# Fitting an antibody Fv to a DUF4136 domain-containing protein

A surface rich in charged and polar groups poses a chemical problem. Those groups are well solvated, so a binder that covers them must repay the lost water with well-placed hydrogen bonds, ion pairs and close packing. The site studied here, on a DUF4136 domain-containing protein from Thalassobacter, sets a helix bearing aspartate and arginine beside polar loops and short stretches of strand.

Target sequence: MGVFRKTLTILAVLFVSACASEDPLIYQQPDMGSFQMKWNIVVADNARLVPPSRSATPAEWQDVLGAEIDRRFSGYAGGRDFHIAVNVDGYALAPPGIPVLLAPKSILVLSANVWDDAEARKLHAEPERITVFEGANATTIIGSGFTKTKEEQMRALSRNAARAIQNWILTNPEWLALPPLPAAQTSEVEAQLE

Starting Fv: VH: QVQLKESGPGLVAPSQSLSITCTVSGFSLTRYNMNWIRQPPGKGLEWLGMILRLGTVDYNSALKSRLSITKDNSKSQVFLKMNSLQTDDTARYYCARWGAGGNSKQKESYWGQGTLVTVSA VL: DIQMTQTTSSLSASLGDRVTISCRASHDEDDSLNWYQQKPDGTLKLLIYYASKLASGVPSRFSGSGSGTDYSLTISNLEQEDVATYFCQQDDDGIYTFGGGTKLEIK

Predicted structure:
């Protein structure tokens, strides 16, 4: 009886700790080591629209998702250049006029790749497939399609996608530990590209 | 080392356009985001917009139709243009480099001294 | 857009006091709240980011707390150099909004 109760208490503490650390990166600006983003590239030419859905052009995805990736990563100046390349594989943008009980969630599916500029190589063998939804709470499920514009839906999905890309990169700390480039070498590369 | 300096017209007539240049030194505009903020005399701070290092621009939604933020990385200059000026646009205009994430150096703020712009007939 | 309210526009306190300045957001946010100090000469300085994290070079007598819609800046052991106006600022997906400011004076 006493051993069982003590074991249960320990397990309860461990569960609470695990839940508390479930999404630590959402509310923090994590250290990304030597990382800095030189280019972000969004390709959406073959994106599959999953009905029922509002329609978005490849250019619209490039603009909105590209801006959110820029917004997420442009504050990092770690000294080593990386590229983030993203292919939009598919999406659904919940349309207005669908009954709340049957309203589909907005979804974005993408494939992400990270390149090391100095070595001109991809840092991983397979693209990382990322699936995101528009919101993280129950209020966005009810009536979301009736109250949000296409642009608001795309921004919400793209913000969540940029966050998920960051979380993925952080699970590969060896990429972030690559040495920064010397300042003179970095200046020469920037001058050549300009 | 890090320096920011705003240069503007001083006095502008109503209905005209404002152009302010922020010239920076000690860092590259290809590596940092830049912000514009204004403060009317005796009043609080109002954020106007931010140009990200890769060129994305975010604007204050109430002022977006009148604002344009651009930059020239090779000249180390950031530009603010505001159209259709009225007397309540009289303010000290600041450029700033803010840090809200990433490496520890990104958690600093550097502000210019600001330039006063008076909108008066 | 988020509105930031600092209901106390001015505050007087004595050297050595503990002072708390409040800020309320119109919407619940993910602790993306910053605090700025503006000295009487107009100089601006970041004090606190992400509601509670101390910016570089800021004395430890400054602290931030709060979450959701209610935030506060606390100055323990008030010093003469702390005479300033204090602004909260929310970062809502790259859109920034300042509170109206709280002017702190020492008697």
């Amino acid at each position: 009886m006493g051993v069982f109760r003590k074991t249960l208490t320990i397990l309860a503490v461990l569960f609470v700790s695990a839940c508390a650390s479930e999404d630590p990166l959402i509310y923090q600006q994590p250290d990304m080591g030597s990382f800095q983003m030189k280019w972000n590239i969004v390709v959406a030419d073959n994106a599959r629209l999953v009905p029922p859905s509002r329609s978005a052009t490849p250019a619209e995805w490039q603009d909105v998702l590209g801006a959110e990736i820029d917004r997420r990563f442009s504050g990092y100046a770690g000294g080593r250049d990386f590229h983030i390349a993203v292919n939009v594989d598919g999406y659904a943008l919940a349309p207005p006029g669908i009954p709340v009980l049957l309203a589909p969630k907005s979804i974005l599916v993408l494939s992400a790749n990270v390149w090391d500029d100095a070595e001109a190589r991809k840092l991983h063998a397979e693209p990382e497939r990322i699936t995101v939804f528009e919101g993280a709470n129950a209020t966005t499920i009810i009536g979301s399609g009736f109250t949000k514009t296409k642009e608001e839906q795309m921004r919400a999905l793209s913000r969540n996608a940029a966050r998920a890309i960051q979380n993925w990169i952080l699970t590969n700390p060896e990429w972030l530990a690559l040495p920064p480039l010397p300042a003179a070498q970095t200046s020469e590369v920037e001058a050549q590209l300009e | 080392q890090v320096q920011l300096k705003e240069s503007g017209p001083g006095l502008v007539a109503p209905s005209q356009s404002l152009s302010i240049t922020c010239t920076v030194s000690g860092f590259s505009l290809t590596r940092y985001n830049m912000n514009w903020i204004r403060q009317p005399p005796g009043k609080g701070l109002e954020w106007l917009g931010m140009i990200l290092r890769l060129g994305t621009v975010d604007y204050n939604s109430a002022l977006k139709s009148r604002l344009s933020i651009t930059k020239d990385n090779s000249k180390s200059q950031v530009f603010l243009k505001m159209n259709s000026l009225q007397t309540d646009d009289t303010a000290r205009y600041y450029c700033a480099r803010w840090g809200a994430g990433g490496n520890s150096k990104q958690k600093e703020s550097y502000w210019g001294q600001g330039t006063l712009v008076t909108v008066s007939a | 857009d988020i509105q930031m309210t600092q209901t106390t526009s001015s505050l007087s306190a004595s050297l050595g006091d503990r002072v708390t300045i409040s800020c309320r957001a119109s919407h619940d946010e993910d602790d993306s709240l910053n605090w700025y100090q503006q000295k009487p000469d107009g100089t601006l300085k970041l004090l606190i980011y992400y509601a509670s994290k101390l910016a570089s070079g800021v004395p430890s007598r400054f602290s931030g707390s709060g979450s959701g819609t209610d935030y506060s800046l606390t100055i323990s052991n008030l010093e003469q150099e702390d005479v300033a106006t204090y602004f909260c600022q929310q970062d809502d997906d790259g859109i920034y909004t300042f509170g109206g400011g709280t002017k702190l004076e020492i008697k």

All structures and outcomes here are computed, with each variant judged by its predicted interface and not by an assay. H: and L: mark the antibody's heavy and light chains, target residues carry no prefix, and numbering is sequential along each chain.

In the starting design, which is the first lead, CDR-H2 lies against the helix at A67, D70 and R71. H:R31, H:D58 and L:D93 form salt bridges with D81, R71 and R159, respectively. H:N33 hydrogen-bonds to S74, while L:D30 and L:Y50 meet the loop at Y27 and Q29.

## L:D93A

L:D93A leaves predicted binding about the same. This CDR-L3 aspartate pairs with R159, whereas alanine only grazes R159 and R71. The Fv moves, losing the bond from H:N33 to S74 and bringing H:K105 against D31. The salt bridge appears dispensable, perhaps because it barely repays the cost of desolvation. The lead is unchanged.

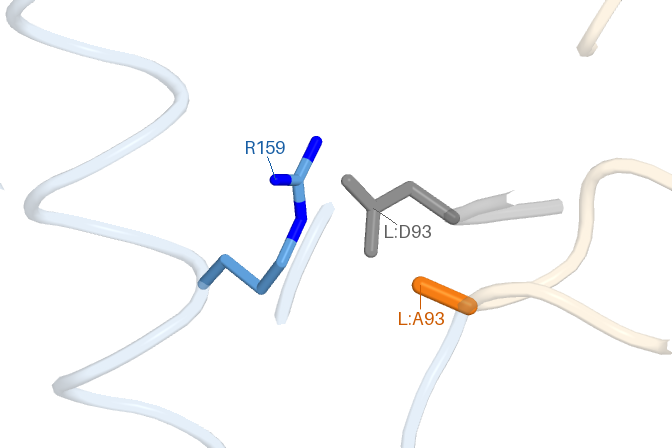
L:D93A near R159, with the old side chain in gray, the new one in orange and the target in blue. Throughout, dashed lines are the polar contacts of just the one model drawn; only those that persist from model to model count as bonds in the text.

## H:G102I + H:N103V

This pair is predicted to impair binding. The original CDR-H3 residues lightly brush the loops around D31, Y76 and A77, and the variant cannot be placed reliably on the target. Two β-branched side chains may restrict the loop's shape, though their effects cannot be separated.

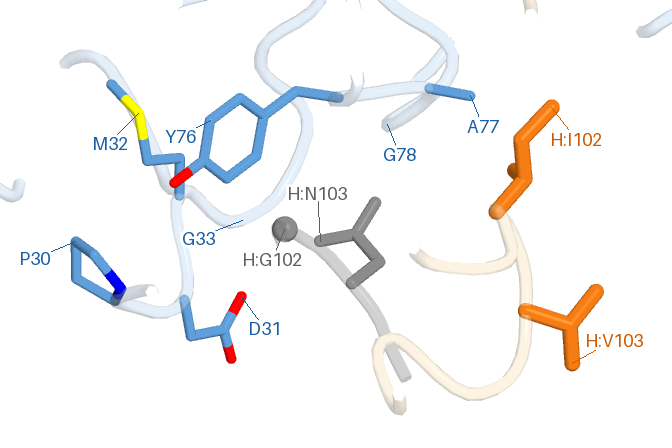
H:G102I + H:N103V laid onto the earlier design's pose, near P30, D31, Y76 and A77.

## H:R31T + H:Q106V

The variant ranks level with the current lead, which stays. Threonine in CDR-H1 gives up the salt bridge to D81 and only skims S74 and A77 as the Fv resettles. H:106 makes no lasting contact as either residue. This ion pair, too, seems to contribute little.

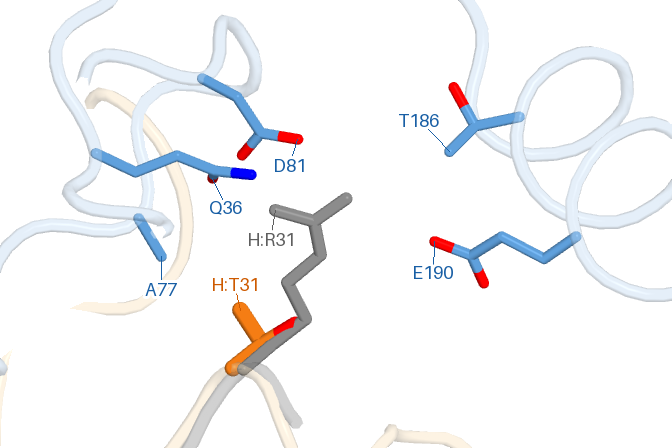
H:R31T with Q36, A77 and D81.

## H:N33S + H:D58Q

Together these mutations are expected to hurt, and no dependable complex emerges. Serine shortens the side chain that hydrogen-bonds to S74, while glutamine removes the charge that pairs with R71. Either change could be responsible.

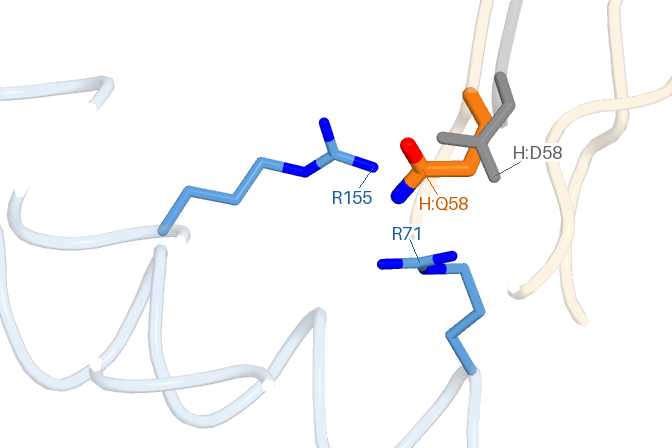
H:D58Q with R71 and R155.

## H:L52I

H:L52I is predicted to diminish binding sharply. Leucine in CDR-H2 rests against D70 and R71, but its isomer leaves the model without a reliable docking arrangement. Isoleucine branches at the β-carbon, so bulk next to the backbone may disturb the fit against the helix.

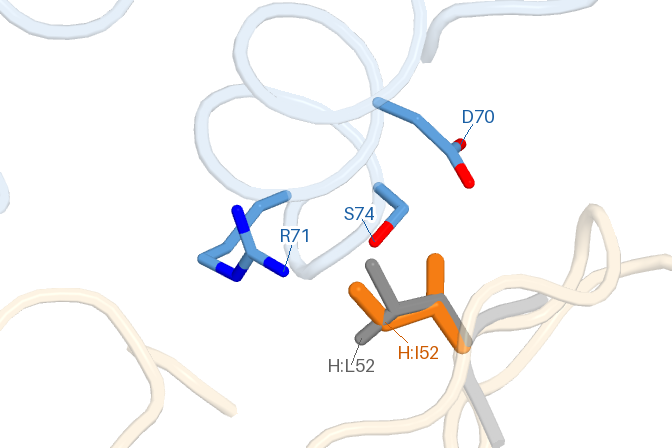
H:L52I with D70, R71 and S74.

## H:G55I + H:D58P

This variant ranks far lower, and its placement on the target is uncertain. Glycine lies at the edge of D70 and can adopt turn conformations that isoleucine disfavors. Proline constrains the backbone and removes the salt bridge to R71. Both could plausibly damage CDR-H2.

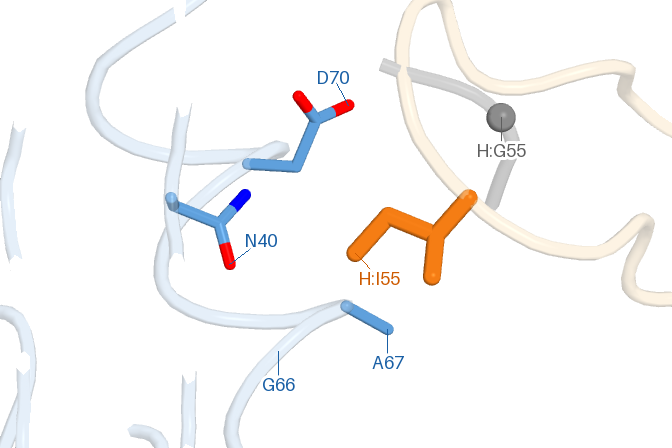
H:G55I near A67 and D70.

## L:D93I

L:D93I is predicted to improve binding and becomes the current lead. Isoleucine abandons R159 and nestles against Q29, R71 and R72. The Fv repositions, so that H:A100 gains a backbone hydrogen bond with G75 while H:T56 loosens its hold on D70.

Since alanine made no difference here, removing the charge is unlikely to explain the gain. More probably, isoleucine is large enough to cover the aliphatic stems of the arginines. Charged residues can offer useful nonpolar surface.

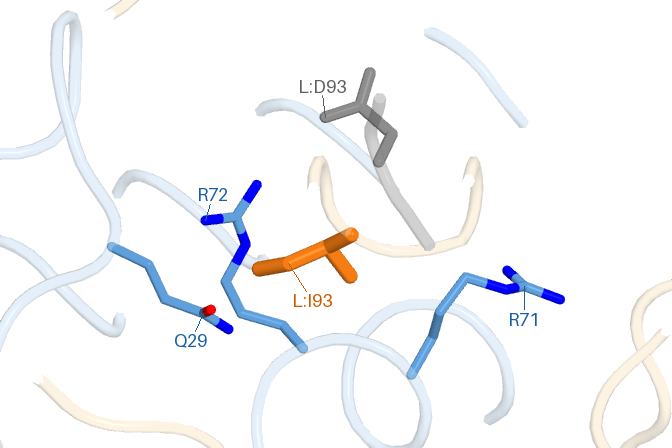
L:D93I with Q29, R71 and R72, the old binder laid onto the new pose.

## H:G101R + L:D92Y

The combination is predicted to boost binding, and both mutations are carried forward. Glycine at H:101 scarcely reaches the target. Arginine hydrogen-bonds to Q29, lies along Q29, G75 and Y76, and takes over from H:A100 the backbone bond with G75. In the adjusted complex, H:T56 recovers its contacts with D70.

L:92 has no persistent contact before or after. The contacts therefore point toward the arginine, but this variant does not isolate it.

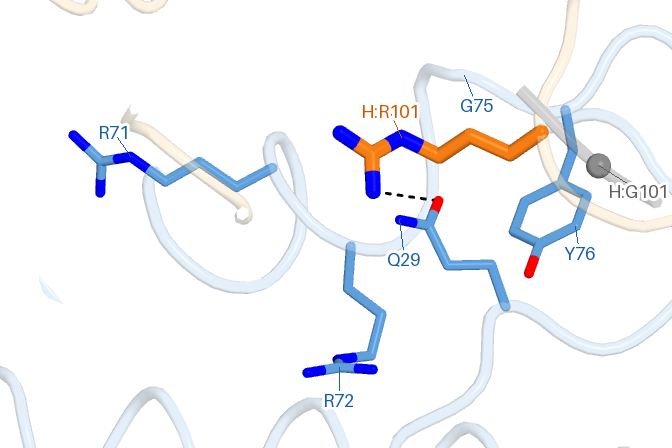
H:G101R with Q29, R71, R72, G75 and Y76, the old binder laid onto the new pose.

## H:G102R

An arginine at the next position ranks lower. It settles against D31, which glycine only brushes, but forms no salt bridge. The Fv shifts, and H:N33 loses its packing with S74, as does L:Y50 with Q28. Together with the earlier isoleucine-containing variant, this suggests that H:102 benefits from being small or flexible.

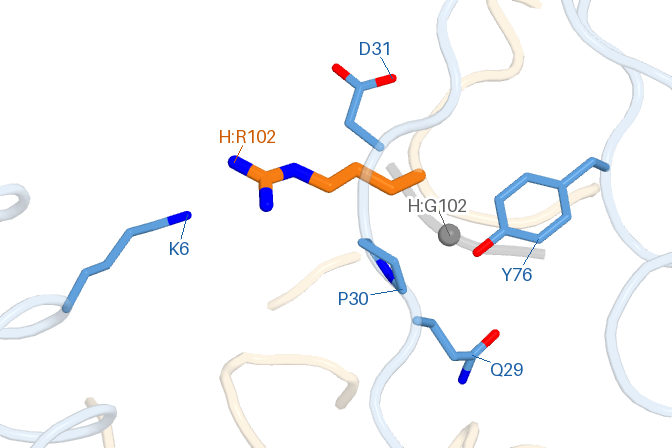
H:G102R near Q29, P30, D31 and Y76.

## L:D30V + L:D91Y

These mutations are predicted to diminish binding. Valine in CDR-L1 retains little of the aspartate's contact with Y27, and tyrosine in CDR-L3 trades a faint contact with Q29 for one with R71. Packing is gained at K38 and R159 but lost at S74 and Q28. Neither new side chain finds a snug surface.

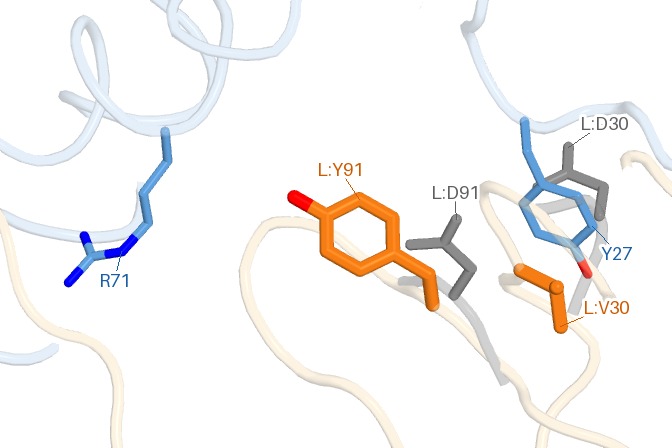
L:D30V + L:D91Y with Y27 and R71, the old binder laid onto the new pose.

## H:S104R + L:D91Y

This pairing is also expected to hurt. Serine at H:104 lies loosely by D31 and aspartate at L:91 by Q29, and both replacements merely graze Q29. As the Fv moves, H:R101 loses its packing with Y76. L:D91Y is common to both of these lower-ranked variants, making it a suspect, although it is not tested alone.

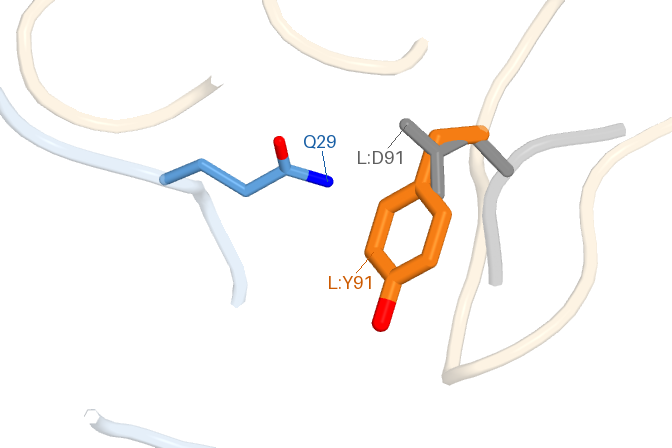
L:D91Y beside Q29.

## H:Y32H

H:Y32H ranks higher and joins the current lead. Tyrosine in CDR-H1 only skims A77, and histidine has no regular target contact, so direct interactions do not explain the result. Elsewhere, H:R53 gains a hydrogen bond to the K38 backbone, H:A100 meets A77, and L:D30 bonds to Q28, although some packing at S74 and Q28 is lost. The smaller ring may let neighboring loops settle.

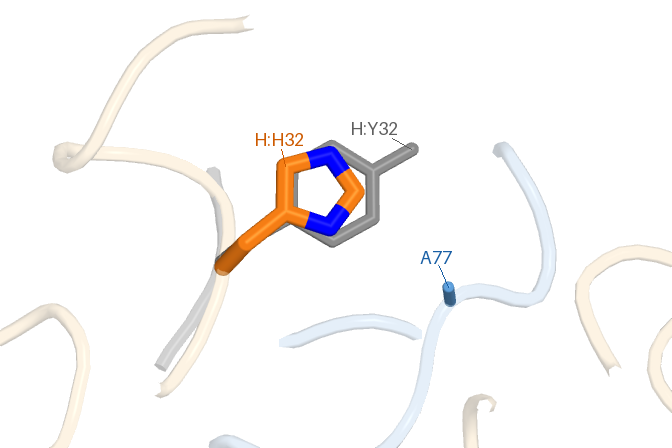
H:Y32H near A77.

## H:R101K

H:R101K is predicted to impair binding severely. In the current lead, arginine hydrogen-bonds to Q29 and to the backbone of R71 and R72, besides contacting G75 and Y76. Lysine keeps none of this, and the displaced Fv also loses its bonds to K38 and Q28.

Both residues are positive, so charge alone is insufficient. The flat guanidinium group can donate hydrogen bonds in several directions, and it probably suits the backbone carbonyls at the helix end in a way that lysine's amine cannot.

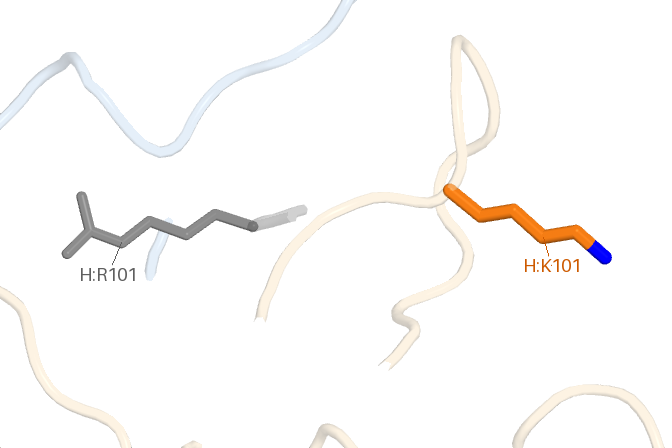
H:R101K with the old binder laid onto the new pose and no target residue close enough to be drawn.

## H:N103S + L:I93L

The variant ranks below the current lead. Serine, like asparagine, stays at the margin of D31. Leucine leaves the R71 and R72 surface that isoleucine covers and contacts Q28 instead, while hydrogen bonds to the K38 and Q29 backbones disappear. Side-chain shape at L:93 is a plausible cause, but the serine may contribute.

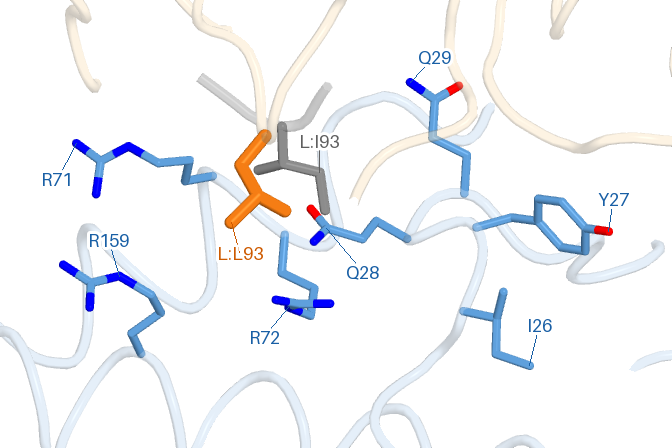
L:I93L with Q28, Q29, R71 and R72.

## H:L52Y

H:L52Y is expected to help, and it is retained. Leucine contacts D70, R71 and S74, and tyrosine keeps the packing against D70 and R71. With the Fv reseated, the backbones of H:L54 and H:G55 hydrogen-bond to D70, and H:T56 reaches R71, at the cost of contacts with W39 and A77.

Like leucine, and unlike isoleucine, tyrosine is unbranched at the β-carbon. Its flat ring may seat CDR-H2 so that the loop's backbone amides face the D70 carboxylate.

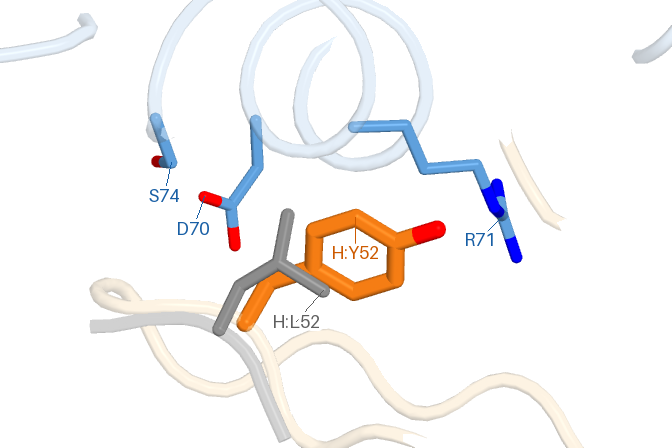
H:L52Y with D70, R71 and S74.

## H:N33G

H:N33G is predicted to diminish binding. Asparagine rests against S74, and glycine gives up that contact. The Fv shifts, and L:Y50 on the other chain loses its hold on Q29. Asparagine may help set the orientation of the whole binder, which would also fit the lower rank of the variant containing serine here.

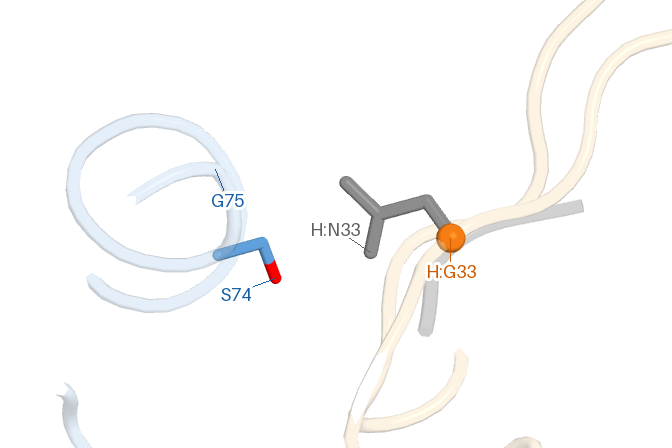
H:N33G near S74 and G75.

## The resulting design

The best design carries H:Y32H + H:L52Y + H:G101R + L:D92Y + L:D93I. It ranks far higher than the starting Fv, and its interface is predicted with confidence.

Final Fv: VH: QVQLKESGPGLVAPSQSLSITCTVSGFSLTRHNMNWIRQPPGKGLEWLGMIYRLGTVDYNSALKSRLSITKDNSKSQVFLKMNSLQTDDTARYYCARWGARGNSKQKESYWGQGTLVTVSA VL: DIQMTQTTSSLSASLGDRVTISCRASHDEDDSLNWYQQKPDGTLKLLIYYASKLASGVPSRFSGSGSGTDYSLTISNLEQEDVATYFCQQDYIGIYTFGGGTKLEIK

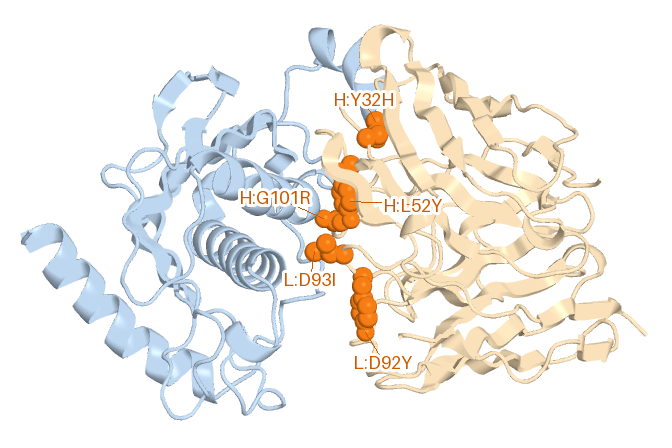
The whole final complex, with the target in pale blue, the binder in pale orange and side chains that differ from the start as orange spheres.

## What this target wants from a binder

The predictions favor a close fit around the helix from D70 to S74 and the adjoining loop. Arginine at H:101 bonds to the backbone of R71, R72 and G75. Tyrosine at H:52 lies against D70 and R71, with H:54 to H:56 supplying hydrogen bonds to D70. Isoleucine at L:93 covers R71 and R72.

Around this core, the favored design keeps H:N33 against S74, H:R53 bonded to the M37 and K38 backbone, and H:D58 paired with R71 and R155. L:D30, L:Y50, L:D91 and L:Y92 engage the loop from Y27 to Q29. Histidine is preferred to tyrosine at H:32, apparently for indirect reasons. The salt bridges to D81 and R159 seem optional.

The predictions argue against lysine at H:101, isoleucine at H:52, glycine at H:33 and arginine at H:102. Replacing H:G55, H:D58 or L:D91 also looks risky, though that evidence comes only from paired mutations. At this site, matching charge or hydrophobicity is not enough, and the models reward side chains of the appropriate shape and hydrogen-bonding geometry.